Researcher: The binder covers a helix, an acidic loop, nearby strand residues and the aromatic tail of a nucleotidyltransferase domain-containing protein from Bacillaceae.

The target is: MYGLSQYSKGELTSIIMSHIDETLDDFDLDIKKIAIIGSRLYGNFHAESDLDIVIEYSGTEREDDVFHNLMEEPLYIDHIKVDFLPYWDLNGEGIGNRKHIVLFDDSYHYY

The starting minibinder is: NIVIRRIRRALKMIYLLFMMMVSEAGELPSREEAVRYLVRSFVNMQVRRFARRGESGEEAVREIARLARAAQRVAEELVRERMQ

This is the structural model for those sequences.
Amino acid sequence: MYGLSQYSKGELTSIIMSHIDETLDDFDLDIKKIAIIGSRLYGNFHAESDLDIVIEYSGTEREDDVFHNLMEEPLYIDHIKVDFLPYWDLNGEGIGNRKHIVLFDDSYHYY
Amino acid sequence: NIVIRRIRRALKMIYLLFMMMVSEAGELPSREEAVRYLVRSFVNMQVRRFARRGESGEEAVREIARLARAAQRVAEELVRERMQ
């Protein structure tokens, strides 16, 4: 991960998922997938670039409400702002065909 | 039941992080060990949540105990479903 190389994927996942859990604690929704997208995956980022995180969720909570709550509870990792991009799964795939790194996938089974 | 759904969401996140950690260590836990870890981690999370909200005393302890009992059942189901 460009600009965050001191963190393992597990460490980033833990920080991000803990923040999401705390911020969305009172929401009635189910997290389907969390992924990193955006410029930091391509090496054309600058030092002030945000870390873009897609959250795909299901349930009845409106995207705007989820977004507003995440925006009001900002997360920084070593001075890098994390931008949360919630997508209601019934609107389609938030990640689409973009380059991404999956941090959480609700459909994954450990065999 | 919204409470159960919230517990399940939290336990799914704890489960993922736990399995990532044990996968890196190369030692797969038993289902019983996984359930114990999930419930313990969930209880610790609730203690911090109640403390952050300024809730303490006998009522807070009772509510966390109630949540822990529900979390035990949900964790057992989750591990059975996901840990093959």
């Amino acid at each position: 991960m460009y600009g965050l190389s001191q963190y393992s994927k597990g460490e980033l996942t833990s920080i991000i998922m803990s923040h999401i859990d705390e911020t969305l604690d009172d929401f009635d929704l189910d997290i389907k997938k969390i992924a990193i997208i955006g410029s930091r995956l391509y090496g054309n980022f600058h030092a002030e670039s945000d870390l873009d995180i897609v959250i795909e969720y299901s349930g009845t909570e409106r995207e705007d409400d989820v977004f507003h709550n995440l925006m009001e509870e900002p997360l920084y990792i070593d001075h890098i702002k994390v931008d949360f991009l919630p997508y209601w799964d019934l609107n389609g795939e938030g990640i689409g065909n973009r380059k991404h790194i999956v941090l959480f996938d609700d459909s994954y089974h450990y065999y | 039941n919204i409470v159960i759904r919230r517990i399940r969401r939290a336990l799914k996140m704890i489960y993922l992080l736990f399995m990532m950690m044990v996968s890196e260590a190369g030692e797969l836990p038993s289902r019983e060990e996984a359930v114990r870890y999930l419930v313990r981690s969930f209880v610790n999370m609730q203690v911090r949540r109640f403390a952050r909200r300024g809730e303490s005393g006998e009522e807070a302890v009772r509510e966390i105990a109630r949540l822990a009992r529900a979390a035990q059942r949900v964790a057992e189901e989750l591990v059975r479903e996901r840990m093959q």

How do they meet?

Modeller: The binder's first helix runs from the loop around target D28 to the tail around Y110. Its second helix faces target D21 and D25, and its third reaches D106. These structures and all effects on binding are a prediction model's plausible guesses, not measurements.

Researcher: What happens with R6->Q and L16->Y, both in the first helix?

Modeller: Predicted affinity increases, making this candidate the current lead. R6 hydrogen-bonded to the target backbone at D26, whereas Q6 also reaches D25 and F27. L16 lay against target M17, F104 and Y110, while the larger Y16 covers L103, F104, D105 and Y108. An amide suits exposed backbone and a ring offers a broad surface, so either substitution could contribute.

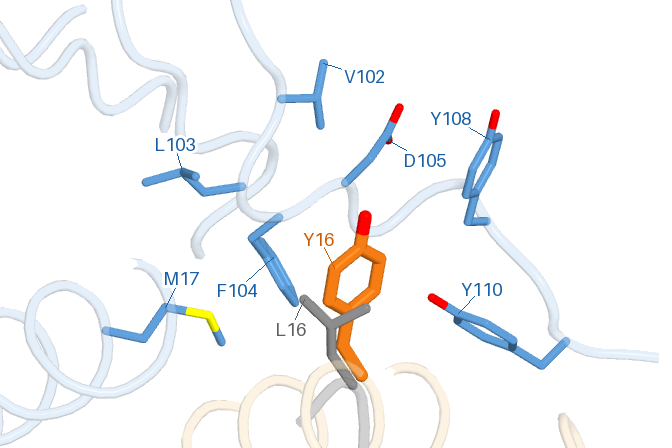
L16->Y near target M17, F104 and Y108, with the old side chain gray, the new one orange and target residues blue. Here and below, any dashes link polar atoms that lie close in one sampled model; the discussion ignores those that don't recur across predictions.

Researcher: And Q6->E, with M45->S in the second helix?

Modeller: That brings a large predicted loss. Glutamate cannot donate glutamine's hydrogen bonds to the target's D25–F27 backbone, and it puts negative charge beside aspartates. The short S45 also gives up methionine's contact with target D21. Both plausibly hurt.

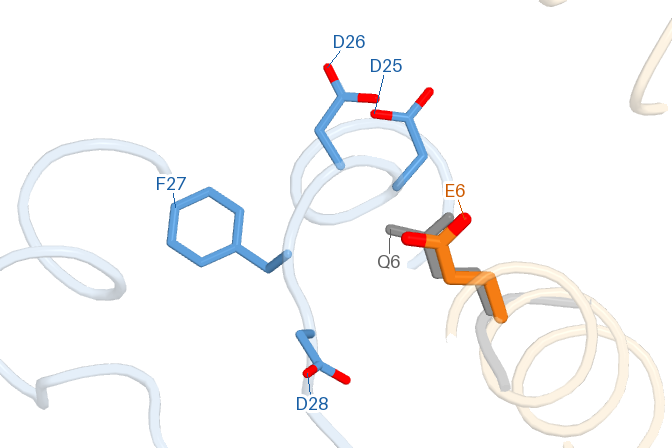
Q6->E beside target D25, D26, F27 and D28.

Researcher: What about I2->Y in the first helix and R82->N in the third?

Modeller: The candidate comes out far behind in the prediction. Y2 keeps the contact with target D28 and adds backbone hydrogen bonds at D25 and D26. N82 hydrogen-bonds to target H109 but lacks arginine's salt bridge to D106, and binder K12 loses its bridge to D30. The lost charge pairs may outweigh the new bonds.

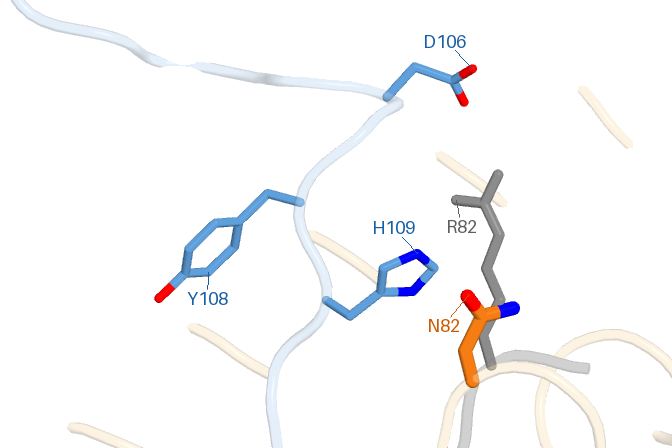
R82->N near target D106, Y108 and H109.

Researcher: How do M13->L and M20->I fare, along the first helix?

Modeller: Predicted affinity is essentially unchanged, so the current lead stays. Leucine fills methionine's place against target M17, D21 and F104, suggesting that either hydrophobic side chain serves. Position 20 only grazes the target before and after.

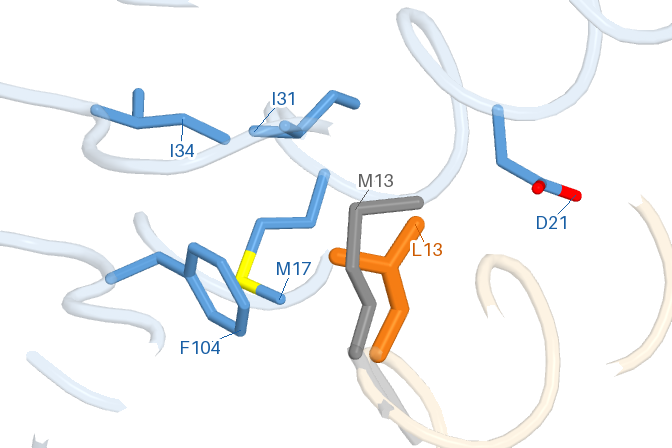
M13->L among target M17, D21, I31, I34 and F104.

Researcher: Suppose we combine Y16->F and R82->M.

Modeller: This is expected to be a much weaker binder. Without the hydroxyl, the ring stays against target L103 and F104 but exchanges D105 and Y108 for Y110. Neutral M82 forfeits the salt bridge to target D106. Both candidates lacking R82 fall far behind, which suggests its charge matters, though neither isolates it.

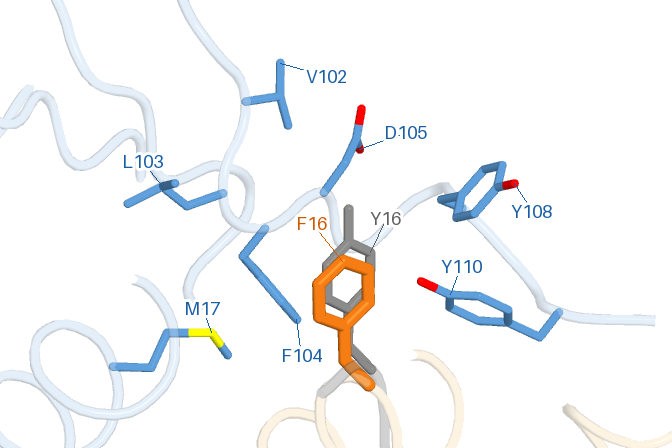
Y16->F near target L103, F104, D105, Y108 and Y110.

Researcher: What do K12->Y and Y16->I do in the first helix?

Modeller: The candidate is predicted to bind far worse, and its placement is too uncertain to describe new contacts. In the current lead, K12 bridges target D30 and D106, and Y16 spreads over the L103–Y108 stretch. Removing both the charge and that broad ring may leave the helix poorly anchored.

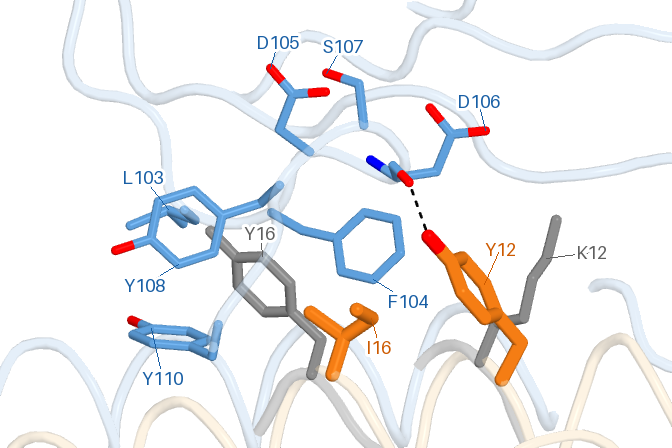
K12->Y and Y16->I near target F104, D106 and Y108.

Researcher: And I2->M, with R49->Y in the second helix?

Modeller: Predicted affinity decreases sharply. M2 rests against target D28 as isoleucine did. R49 formed salt bridges with target D25 and D26, whereas Y49 only brushes D25, and binder Q6 loses backbone hydrogen bonds nearby. A bulky ring may fit this acidic edge poorly, though the substitutions are not separated.

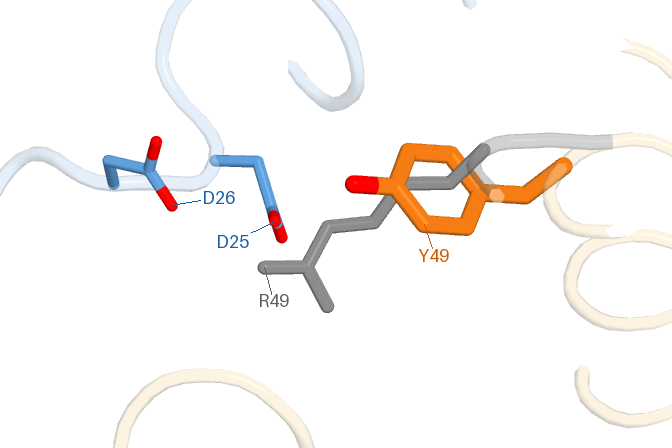
R49->Y beside target D25 and D26.

Researcher: What follows from Y15->S in the first helix and R52->Q in the second?

Modeller: The pair comes out behind in the prediction. S15 gains a hydrogen bond to target Y110, which tyrosine scarcely reached. Neutral Q52, however, loses arginine's salt bridge to target E22, and binder Q6 and K12 also lose polar contacts. Those losses probably outweigh the gain.

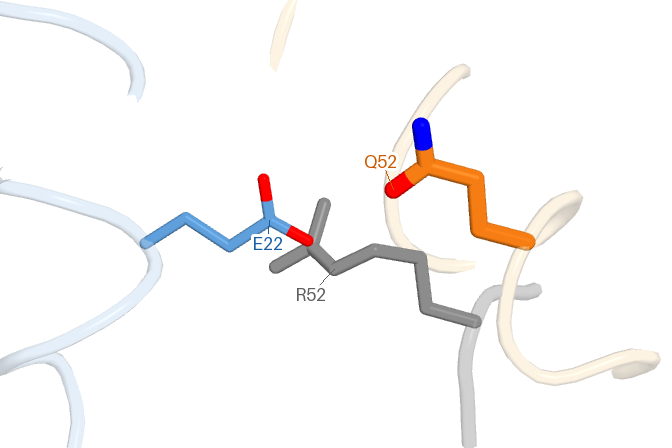
R52->Q beside target E22.

Researcher: How about M45->R and R49->L, a turn apart in the second helix?

Modeller: There is a predicted gain, and this becomes the current lead. M45 simply lay against target D21, while R45 bonds to its backbone and forms salt bridges with D21 and D25. L49 gives up arginine's bridges but rests against target E22 and D25. The positive charge may be better placed at 45, although the gain belongs to the pair.

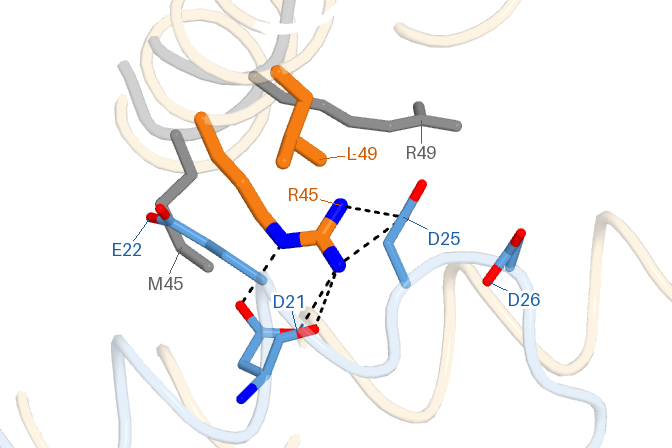
M45->R and R49->L facing target D21, E22, D25 and D26.

Researcher: What of M19->G in the first helix and Q46->L in the second?

Modeller: Predicted affinity drops steeply. Glycine removes most of methionine's contact with target Y110, and L46 loses glutamine's faint touch on D25. Binder Q6 and R9 also shed bonds to the loop backbone. The modest contacts at the substituted positions do not explain so large a loss.

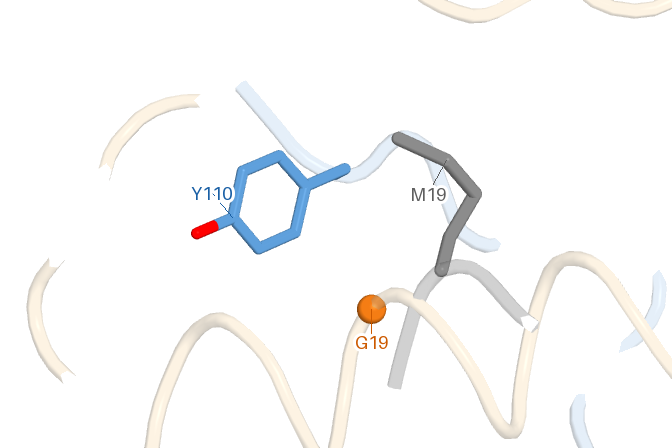
M19->G beside target Y110.

Researcher: And L49->W with R52->M, both in the second helix?

Modeller: A far weaker binder is expected, with no reliable placement on the target. L49 sat against target E22 and D25, and R52 paired with E22. Tryptophan may crowd that spot, while methionine cannot supply the charge.

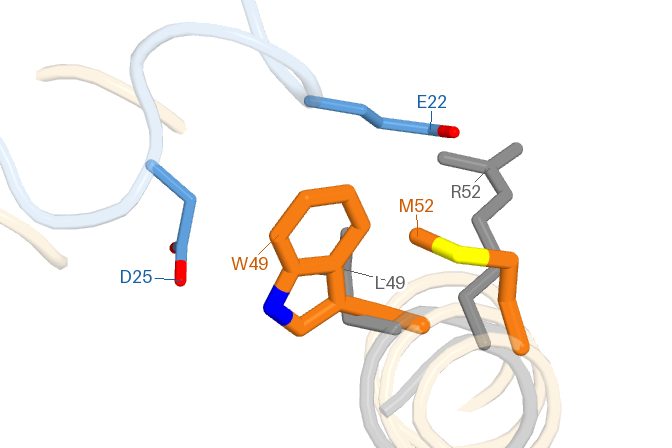
L49->W and R52->M near target E22 and D25, with the candidate overlaid on the earlier design's pose.

Researcher: What if M19->G comes with I2->K?

Modeller: The prediction stays about level, and neither is kept. K2 lies against target D28 like isoleucine, without forming a salt bridge. G19 again loosens contact with target Y110, while binder V22 now meets Y111. M19 therefore looks dispensable here, casting suspicion on Q46->L, or its pairing with glycine, in the earlier loss.

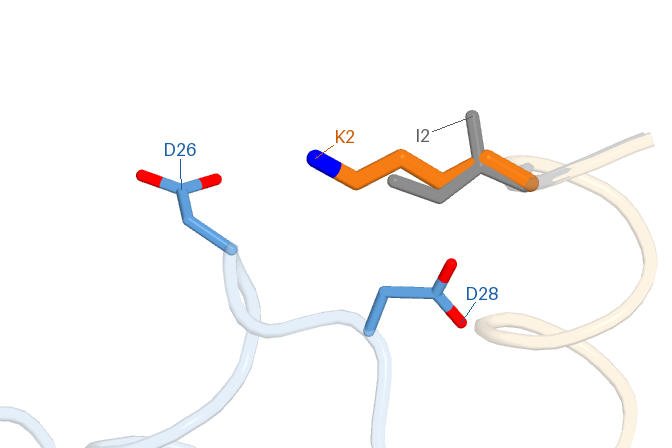
I2->K near target D26 and D28.

Researcher: How do S23->E in the first helix and F42->Y in the second compare?

Modeller: They bring no clear predicted gain or loss. The longer E23 settles against target Y110, which serine hardly reached, and neither ring at 42 holds a lasting target contact. Extra contact at the tail's edge seems to add little.

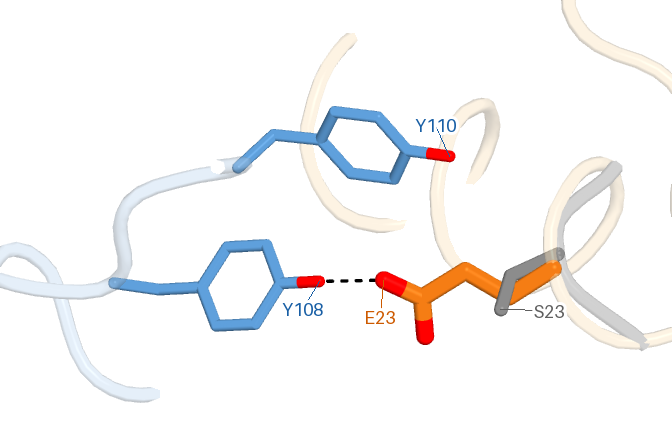
S23->E near target Y108 and Y110.

Researcher: What about R9->L with M20->I, in the first helix?

Modeller: The candidate is predicted to bind worse. L9 keeps contact with target L29, D30 and I31 but cannot replace arginine's hydrogen bonds to the backbone of L24, D25, F27 and L29. I20 loses the contacts methionine has in this lead with target G10, T13 and Y110. Since M20->I was tolerated in an earlier setting, R9->L is the likelier cause.

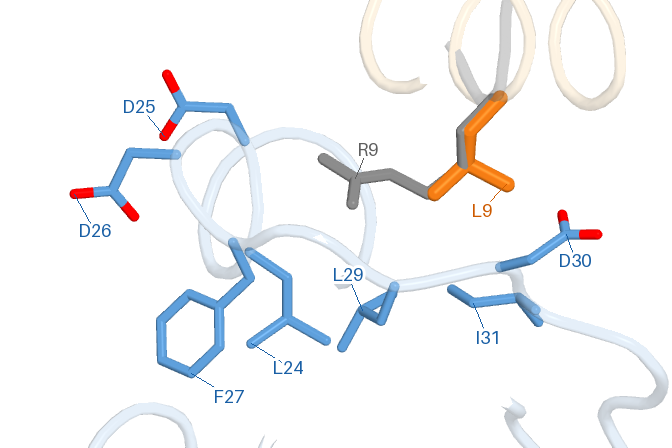
R9->L beside the target stretch from L24 to I31.

Researcher: And M19->G with V74->L in the third helix?

Modeller: Predicted binding is much the same. Neither residue at 74 engages the target steadily. G19 again retreats from target Y110, and binder R82 loses its bridge to D106, while binder Y15 and V22 pick up target Y111. The tail may compensate by rearranging its contacts.

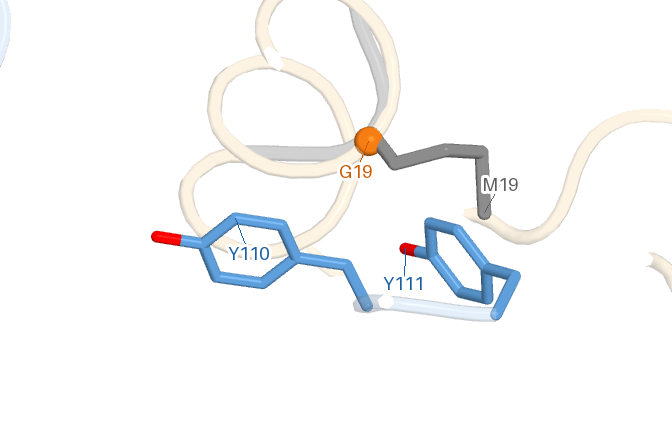
M19->G near target Y110 and Y111.

Researcher: What comes of F42->Y with A70->E in the third helix?

Modeller: Predicted affinity holds steady. Neither position makes a lasting target contact before or after, so the added hydroxyl and charge presumably have nothing there to act on.

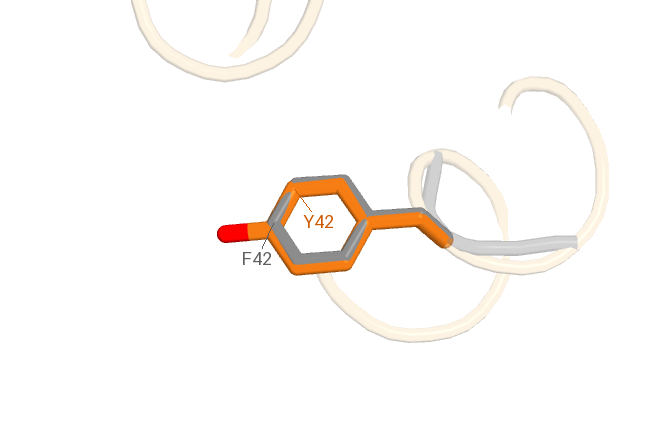
F42->Y, with no target residue close enough to be drawn.

Researcher: Which design is best overall?

Modeller: The current lead, carrying R6->Q, L16->Y, M45->R and R49->L. It is predicted to bind far better than the start, with a confidently modelled interface.

Its sequence is: NIVIRQIRRALKMIYYLFMMMVSEAGELPSREEAVRYLVRSFVNRQVRLFARRGESGEEAVREIARLARAAQRVAEELVRERMQ

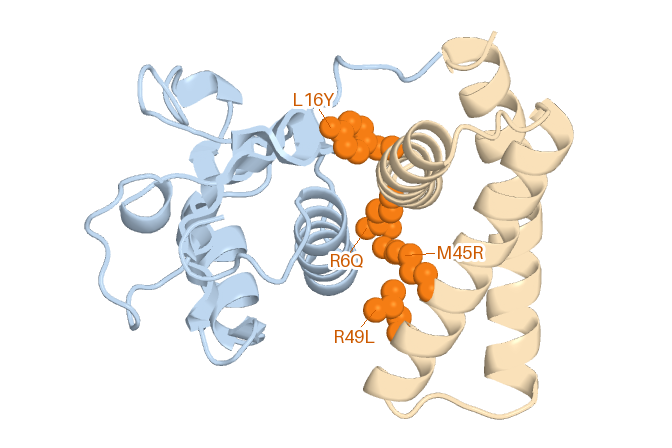
The final complex, with the target pale blue, the binder pale orange and side chains that differ from the start as orange spheres.

Researcher: So what does this target want from a binder?

Modeller: The predictions favor hydrogen-bond donors for the acidic loop's backbone, supplied by binder Q6 and R9. They also favor positive charges facing the target's carboxylates: binder R5 at D28, K12 at D30 and D106, R45 at D21 and D25, R52 at E22, R53 at D25, and R82 at D106. Between these, binder position 13 suits methionine or leucine, and 16 suits tyrosine against target M17, L103 and F104. Leucine fits at 49 alongside R45, while 19, 23, 42, 70 and 74 appear more forgiving.

Since the substitutions come in pairs, the cautions are inferences: avoid an acid at binder position 6, large rings at 49, leucine at 46, and neutral replacements for R9, K12, R52 or R82.